A lysine on a surface loop, flanked by a proline and a tyrosine, marks the site considered here on a bacterial RelE-family toxin, the toxin component of a toxin-antitoxin system. The site also includes several arginines and a helix bearing aromatic side chains, and the binder is a nanobody. All structures and binding outcomes below are computational predictions, and none has been measured experimentally.

Target sequence: MNMKVVYSEVVESFIQKINSNDSGRLARTKEFFESYGFQIGPKYIKKIRESLWELRTGKIRLFLYIKGNIAFGVHILYKKSQKLPKKDIKLAVKRSETI

Starting nanobody: QVQLQESGGGLVQPGGSLRLSCAASGFPFSKNDMYWVRQAPEKGLEWVSTINSDGSSTYYKDSVKGRFTVSRDNAKNTLYLQMNSLKPEDAAQYYCAKTLFDDDDNPEPPQGLEYRGQGTQVTVSS

Structure prediction before any mutation:
Amino acid sequence: MNMKVVYSEVVESFIQKINSNDSGRLARTKEFFESYGFQIGPKYIKKIRESLWELRTGKIRLFLYIKGNIAFGVHILYKKSQKLPKKDIKLAVKRSETI
Amino acid sequence: QVQLQESGGGLVQPGGSLRLSCAASGFPFSKNDMYWVRQAPEKGLEWVSTINSDGSSTYYKDSVKGRFTVSRDNAKNTLYLQMNSLKPEDAAQYYCAKTLFDDDDNPEPPQGLEYRGQGTQVTVSS
């Protein structure tokens, strides 16, 4: 199933500031998800809660609010530990409510 | 140095079966997620299947689910793809592959694959 990923302005700004290796990896993982959807598995696309997912690529975690085949990138961060910080999950949830 | 060698391809009729093998050396095979990808003439590289390092989780593109089974034998450093109910659209050069950084905490997409073998040809006739 083909997905479409659309970035918020906050996410776009973050991506413009990261190194080319990380942005390239993110672009390829985005294309992998766009081409094959959730069948790629939780290594790359993992459910956080209803409609909210994390796309995982290198040390980057991109929060996607997903309805149907459209995925909105609402928050993005470099992973610092094994688990996502609760504050970042709450921020992603709050930003998703304005879509 | 990383070496991957695919085998087991051939010519089959629609509905037939083949089992592909991939012999691996030069890296800690049991610590790496492994992938099957394929390429048909005049088409780009297509992801087919993923298996995690201990073999406990498998993933497939939708068009091959229920027909293909990926497996691995970490004692023999070998990856397998059992292909049943083959269709003309499955005809392709098949490659086993690994990503450069095979850490579950730092996932690498397979479409940026650094390492794959020479491939093995699967042809589905008539």

Residues are numbered sequentially along each chain, not by an antibody scheme. In the starting model, that lysine, target K43, forms a salt bridge with binder D33, and binder Y35 hydrogen-bonds to target K43 and Y44. The nanobody's framework W47 lies against target F32, Y36, Q39 and I40, while CDR3 runs from the target's R56 and G58 to its helix. Each mutant is made from, and compared with, the best design so far, called the reference.

The first mutant changes P to Y at position 109, in CDR3, and the predicted effect is strongly negative. The proline rests on R25, R28 and T29 of the target helix, whereas the tyrosine mutant cannot be placed reliably. A large aromatic ring may not fit so close to the helix.

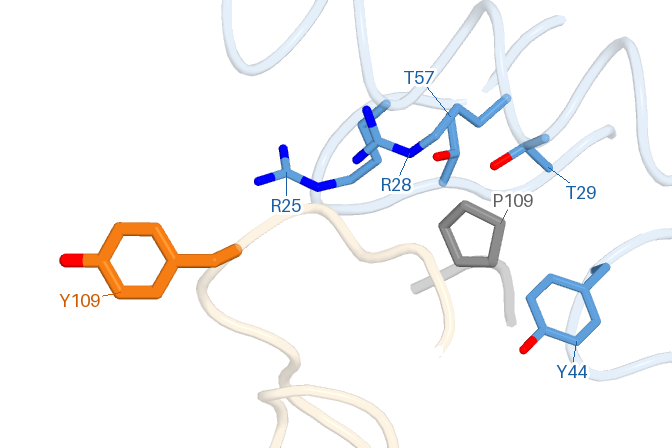
P to Y at position 109, overlaid on the reference pose, with the old side chain gray, the new one orange and target residues including R25, R28 and T29 blue. Throughout, dashed lines are the polar contacts of just the one model drawn; the text counts only contacts that most of the models share.

Combining P to M at position 109 with P to F at position 110 is predicted to be severely damaging. These prolines together cover target R25, R28, T29, F32 and Y44, and no dependable complex emerges without them. Added bulk or lost rigidity could be responsible, at either position.

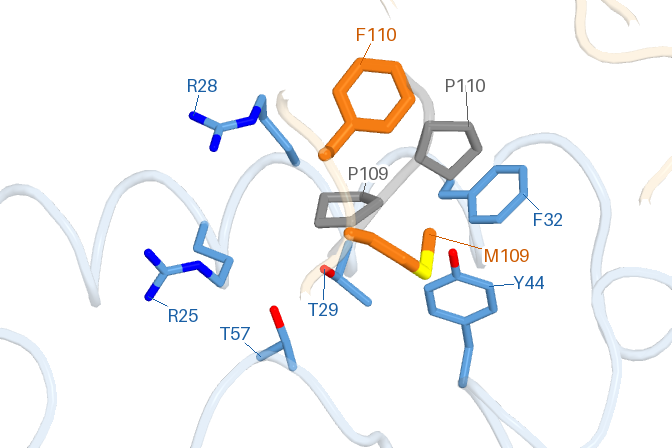
P to M at position 109 and P to F at position 110, overlaid on the reference pose near target R25, T29 and F32.

With P to Q at position 107, predicted affinity decreases sharply. This CDR3 proline nestles against target K43, Y44 and R56, and its backbone hydrogen-bonds to that of target G58. The mutant's binding mode is uncertain, suggesting that a flexible, polar side chain cannot replace a ring that both packs and constrains the backbone.

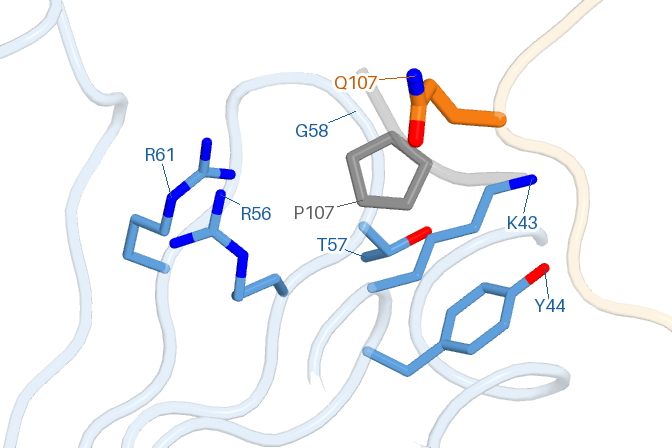
P to Q at position 107, with target K43, Y44, R56 and G58.

The mutant carrying L to K at position 100 is predicted to bind more tightly and becomes the reference. Neither side chain at this CDR3 position keeps a contact with the target, so the contacts do not explain the gain.

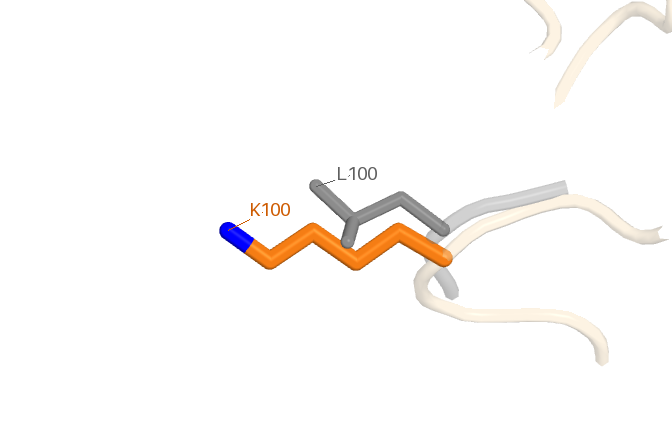
L to K at position 100, with no target residue near enough to draw.

Pairing Y to N at position 59 with P to S at position 107 has a strongly negative predicted effect. The CDR2 tyrosine lies over target G41 and P42, and the proline against target K43, Y44 and R56. With both rings replaced by small polar groups, the nanobody has no well-defined placement, and the share of each change is unknown.

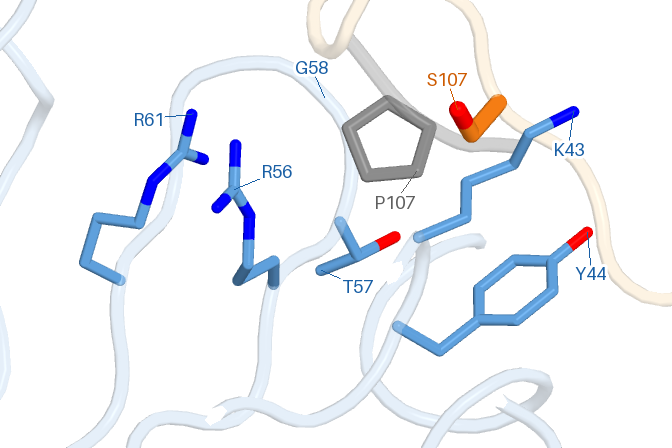
P to S at position 107, with target K43, Y44 and R56.

Changing G to R at position 112 greatly decreases predicted affinity. The CDR3 glycine only grazes target R28, and the mutant yields no trustworthy complex. Arginine plausibly brings bulk and positive charge too near that target arginine, although the loop may also need the backbone freedom of glycine.

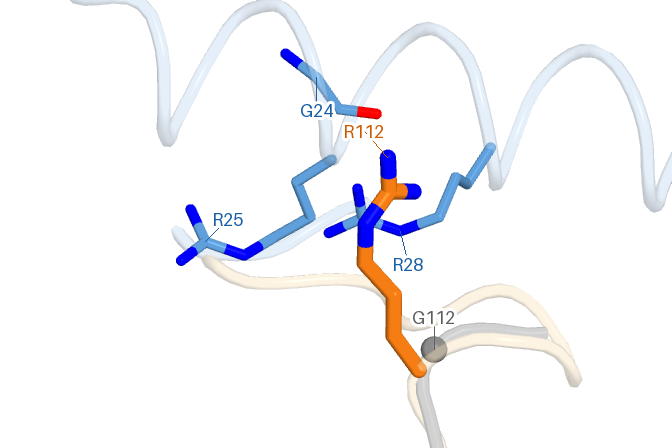
G to R at position 112, overlaid on the reference pose beside target G24, R25 and R28.

The next mutant, P to L at position 110, is predicted to bind far more weakly. In the reference, the proline sits against the ring of target F32, but with leucine the binding mode is unresolved. Since leucine is also nonpolar, the shape or rigidity of proline appears to matter.

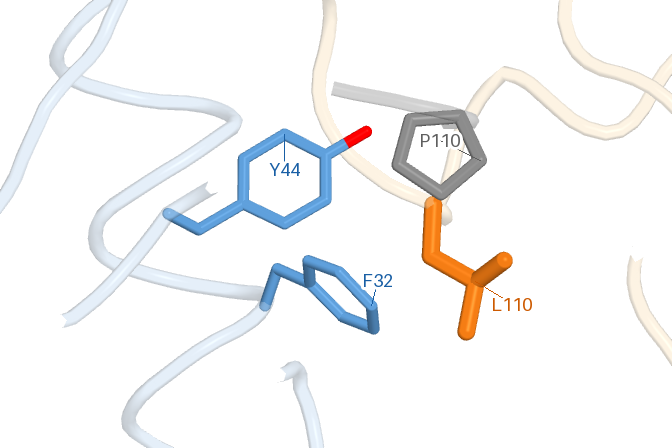
P to L at position 110, with target F32 and Y44.

For Q to L at position 111, the predicted effect is strongly positive, and this mutant, which retains K100, is the new reference. The glutamine rests on target F32, whereas leucine brushes target R28, F32 and Y36, and binder L113 now settles against target R28. A nonpolar side chain may better suit this aromatic face of the helix. Its own contacts are light, however, so some of the benefit may come from an adjustment of the neighbouring loop.

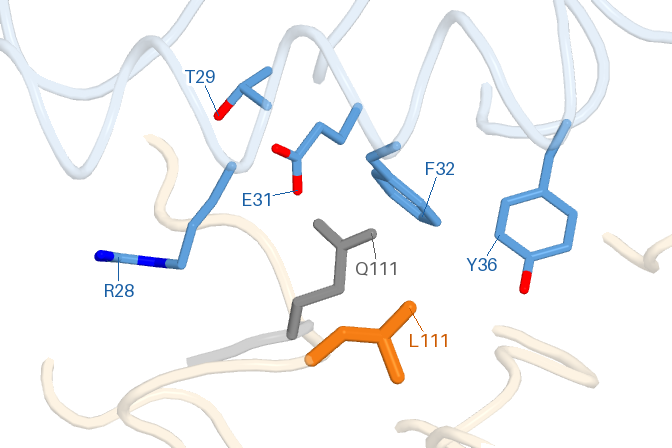
Q to L at position 111, with target R28, F32 and Y36.

Together, Y to V at position 59 and N to L at position 106 are predicted to be highly damaging. The tyrosine covers target G41 and P42, and the CDR3 asparagine lies against target G58. The mutant cannot be positioned with confidence. Branched aliphatic groups may fit these glycine-containing loops poorly, but the changes are not separated here.

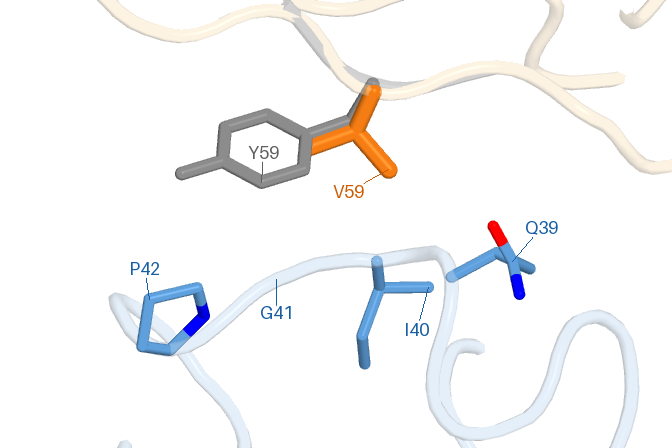
Y to V at position 59, overlaid on the reference pose near target G41 and P42.

When P to L at position 107 accompanies P to S at position 110, predicted affinity decreases steeply. Between them, the prolines contact target F32, K43, Y44, R56 and G58, and the model finds no reliable arrangement once both are gone. This agrees with the single changes at these positions and may reflect a loss of loop shape.

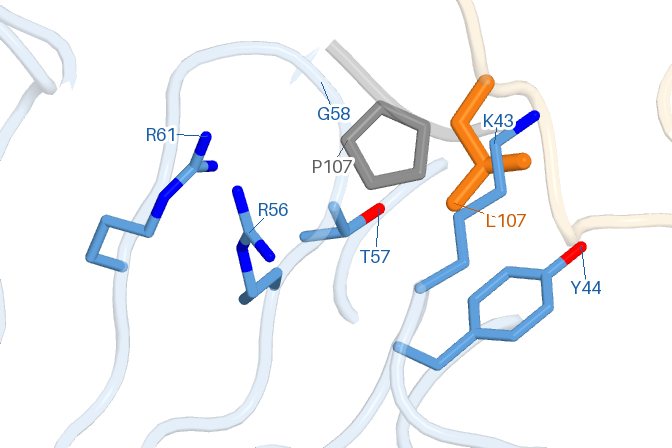
P to L at position 107, with target K43, Y44 and R56.

A mutant with N to W at position 106 is predicted to bind much more weakly. Asparagine fits against target G58, where the absence of a side chain allows a close approach. The bulky indole probably lacks room there, though the mutant's placement is too uncertain to confirm this.

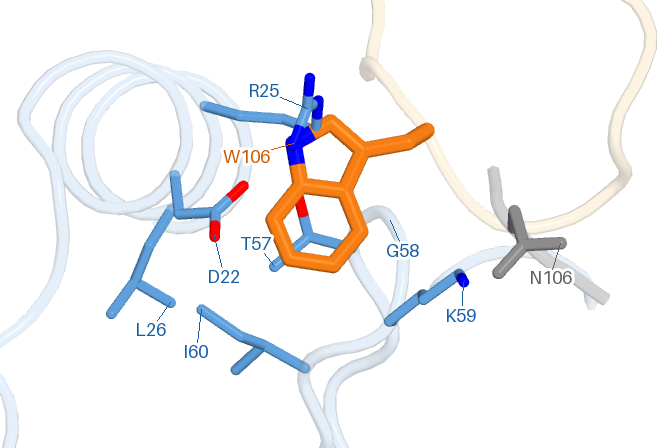
N to W at position 106, overlaid on the reference pose near target T57, G58 and K59.

The predicted effect of D to Q at position 102 is large and negative. In the reference, this CDR3 aspartate forms a salt bridge with target K43, whereas glutamine holds no lasting contact and the nanobody shifts. Binder Y35 trades its hydrogen bonds to target K43 and Y44 for packing and a backbone hydrogen bond at target I40. Binder W47 leaves target F32, and binder L45 meets target Q39. The new contacts apparently do not make up for the old.

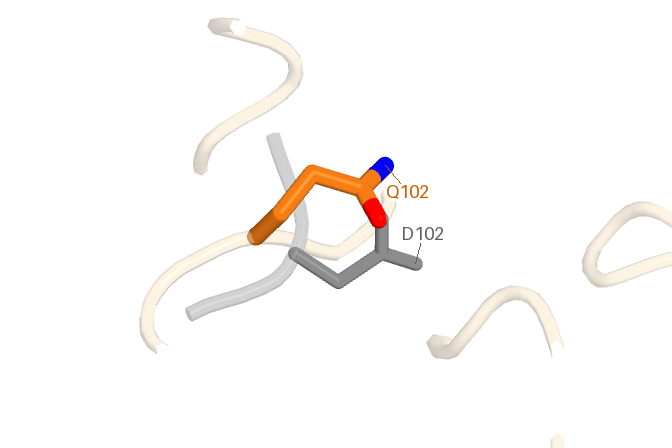
D to Q at position 102, with the reference binder overlaid on the new pose and no target residue near enough to draw.

At the same site, D to N at position 102 is predicted to be tolerated, leaving the reference unchanged. A hydrogen bond to target K43 replaces the salt bridge, and binder L113 loses its packing against target R28. Asparagine and glutamine are both neutral amides, so their different outcomes suggest that side-chain length matters more here than charge.

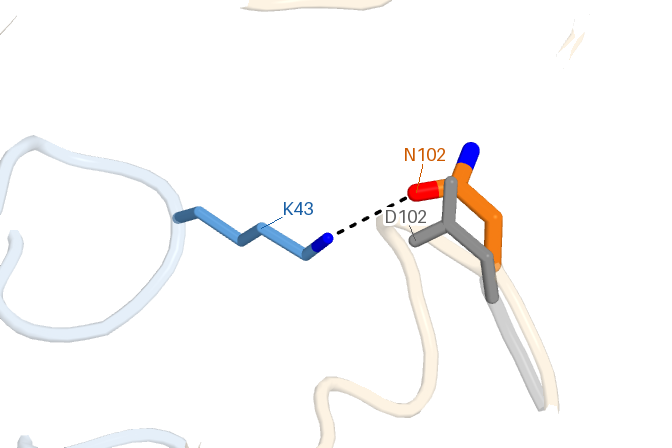
D to N at position 102, with target K43.

On its own, Y to G at position 59 greatly decreases predicted affinity. Glycine keeps none of the tyrosine's contact with target G41 and P42, although binder D62 gains packing and a backbone hydrogen bond with target Q39. The broad ring seems to supply a cover for this target loop that those contacts cannot replace.

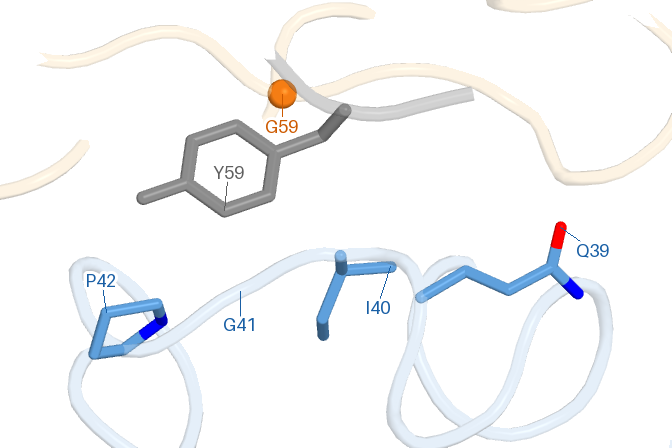
Y to G at position 59, with target Q39, I40, G41 and P42.

Combining P to T at position 28 with L to N at position 113 is predicted to be advantageous, and both changes join the reference. Binder position 28, in CDR1, has no persistent target contact before or after. At position 113, leucine's packing against target R28 gives way to a glancing contact. The contacts offer no clear reason for the gain, and neither change can be credited alone.

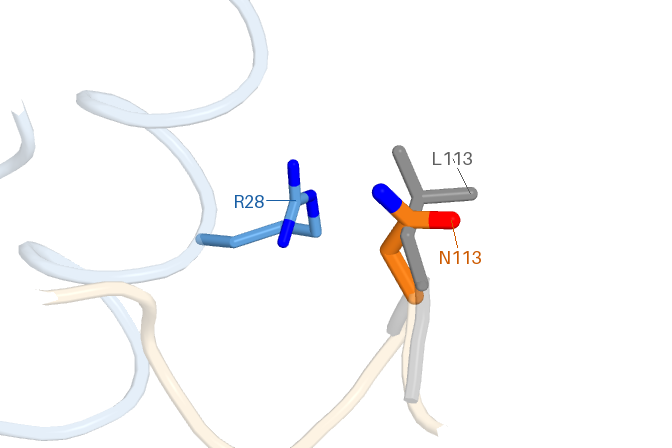
L to N at position 113, with target R28.

With E to Q at position 108, the nanobody is predicted to bind far more weakly. The CDR3 glutamate lies along target R25 and forms a salt bridge with it. Glutamine keeps the backbone hydrogen bond to target Y44 but offers the arginine only a hydrogen bond. Because the side chains are similar in size, the lost charge is the likely cause.

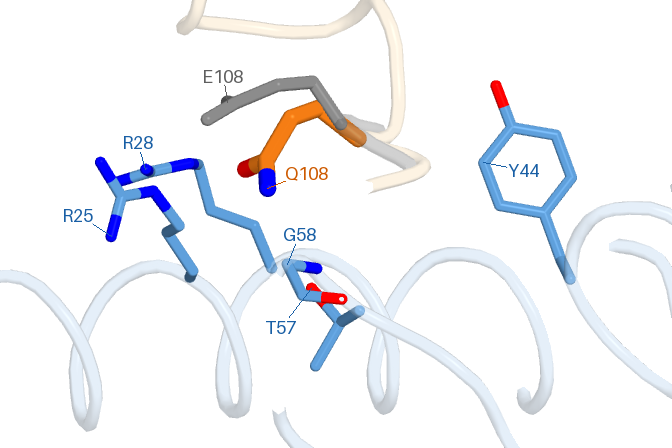
E to Q at position 108, with target R25 and Y44.

Changing N to D at position 106 leaves predicted affinity about the same, and the change is not carried forward. Aspartate preserves the fit against target G58 and adds salt bridges to target K59 and K79. These may bring little net benefit because exposed charges already interact well with water.

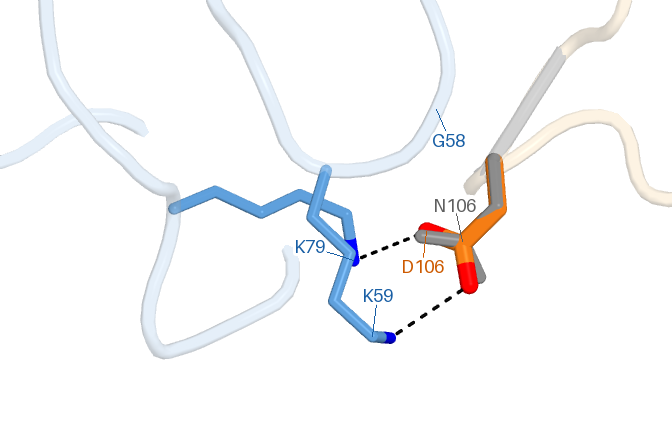
N to D at position 106, with target G58, K59 and K79.

The change from P to T at position 109 is predicted to be tolerated, and the reference stands. Proline contacts target R25, R28 and T29, while threonine lies against target T29 and F32, and binder L111 also closes onto F32. Set beside the tyrosine mutant, this suggests that the position needs a compact residue, which need not be proline.

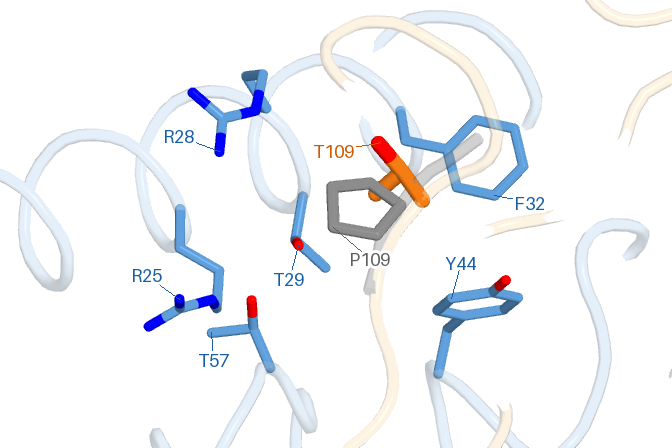
P to T at position 109, with target R25, R28, T29 and F32.

The best design of the series carries P to T at position 28, L to K at position 100, Q to L at position 111 and L to N at position 113. It is predicted to bind far more tightly than the starting nanobody, and its interface is modelled with confidence.

Final sequence: QVQLQESGGGLVQPGGSLRLSCAASGFTFSKNDMYWVRQAPEKGLEWVSTINSDGSSTYYKDSVKGRFTVSRDNAKNTLYLQMNSLKPEDAAQYYCAKTKFDDDDNPEPPLGNEYRGQGTQVTVSS

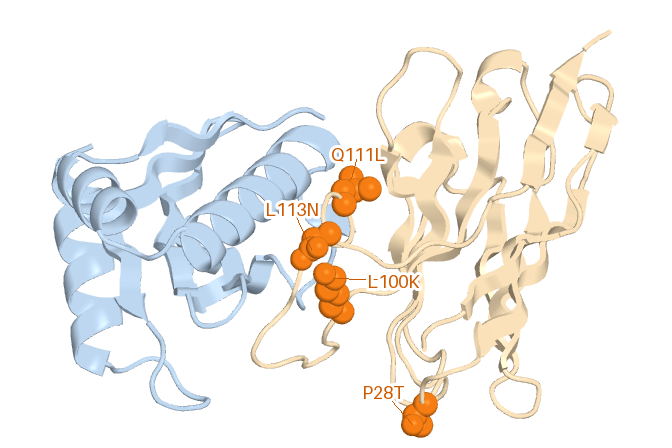
The whole final complex, with the target pale blue, the binder pale orange and side chains that differ from the start as orange spheres.

Against this target, the predictions favor a closely fitting CDR3 with acidic groups at particular basic residues. Binder E108 needs its charge opposite target R25. Target K43 is met by binder D33, Y35 and a short polar residue at position 102, either aspartate or asparagine. Further salt bridges do not necessarily help, as aspartate at binder position 106 shows.

For packing, the predictions favor binder prolines at position 107, against target K43, Y44 and R56, and at position 110, against target F32. They also favor tyrosine at position 59 over target G41 and P42, and leucine in place of glutamine at position 111 beside the helix. Binder D33, Y35, W47, K61, D62, D104 and D105 all contact the target but are not varied, so their requirements remain untested. Binder K100 and the pairing of T28 with N113 are preferred without an evident structural reason.

The changes to avoid, on these predictions, are bulky side chains at binder positions 106 and 109, arginine in place of G112, glutamine at position 102 or 108, and loss of the rings at positions 59, 107 and 110.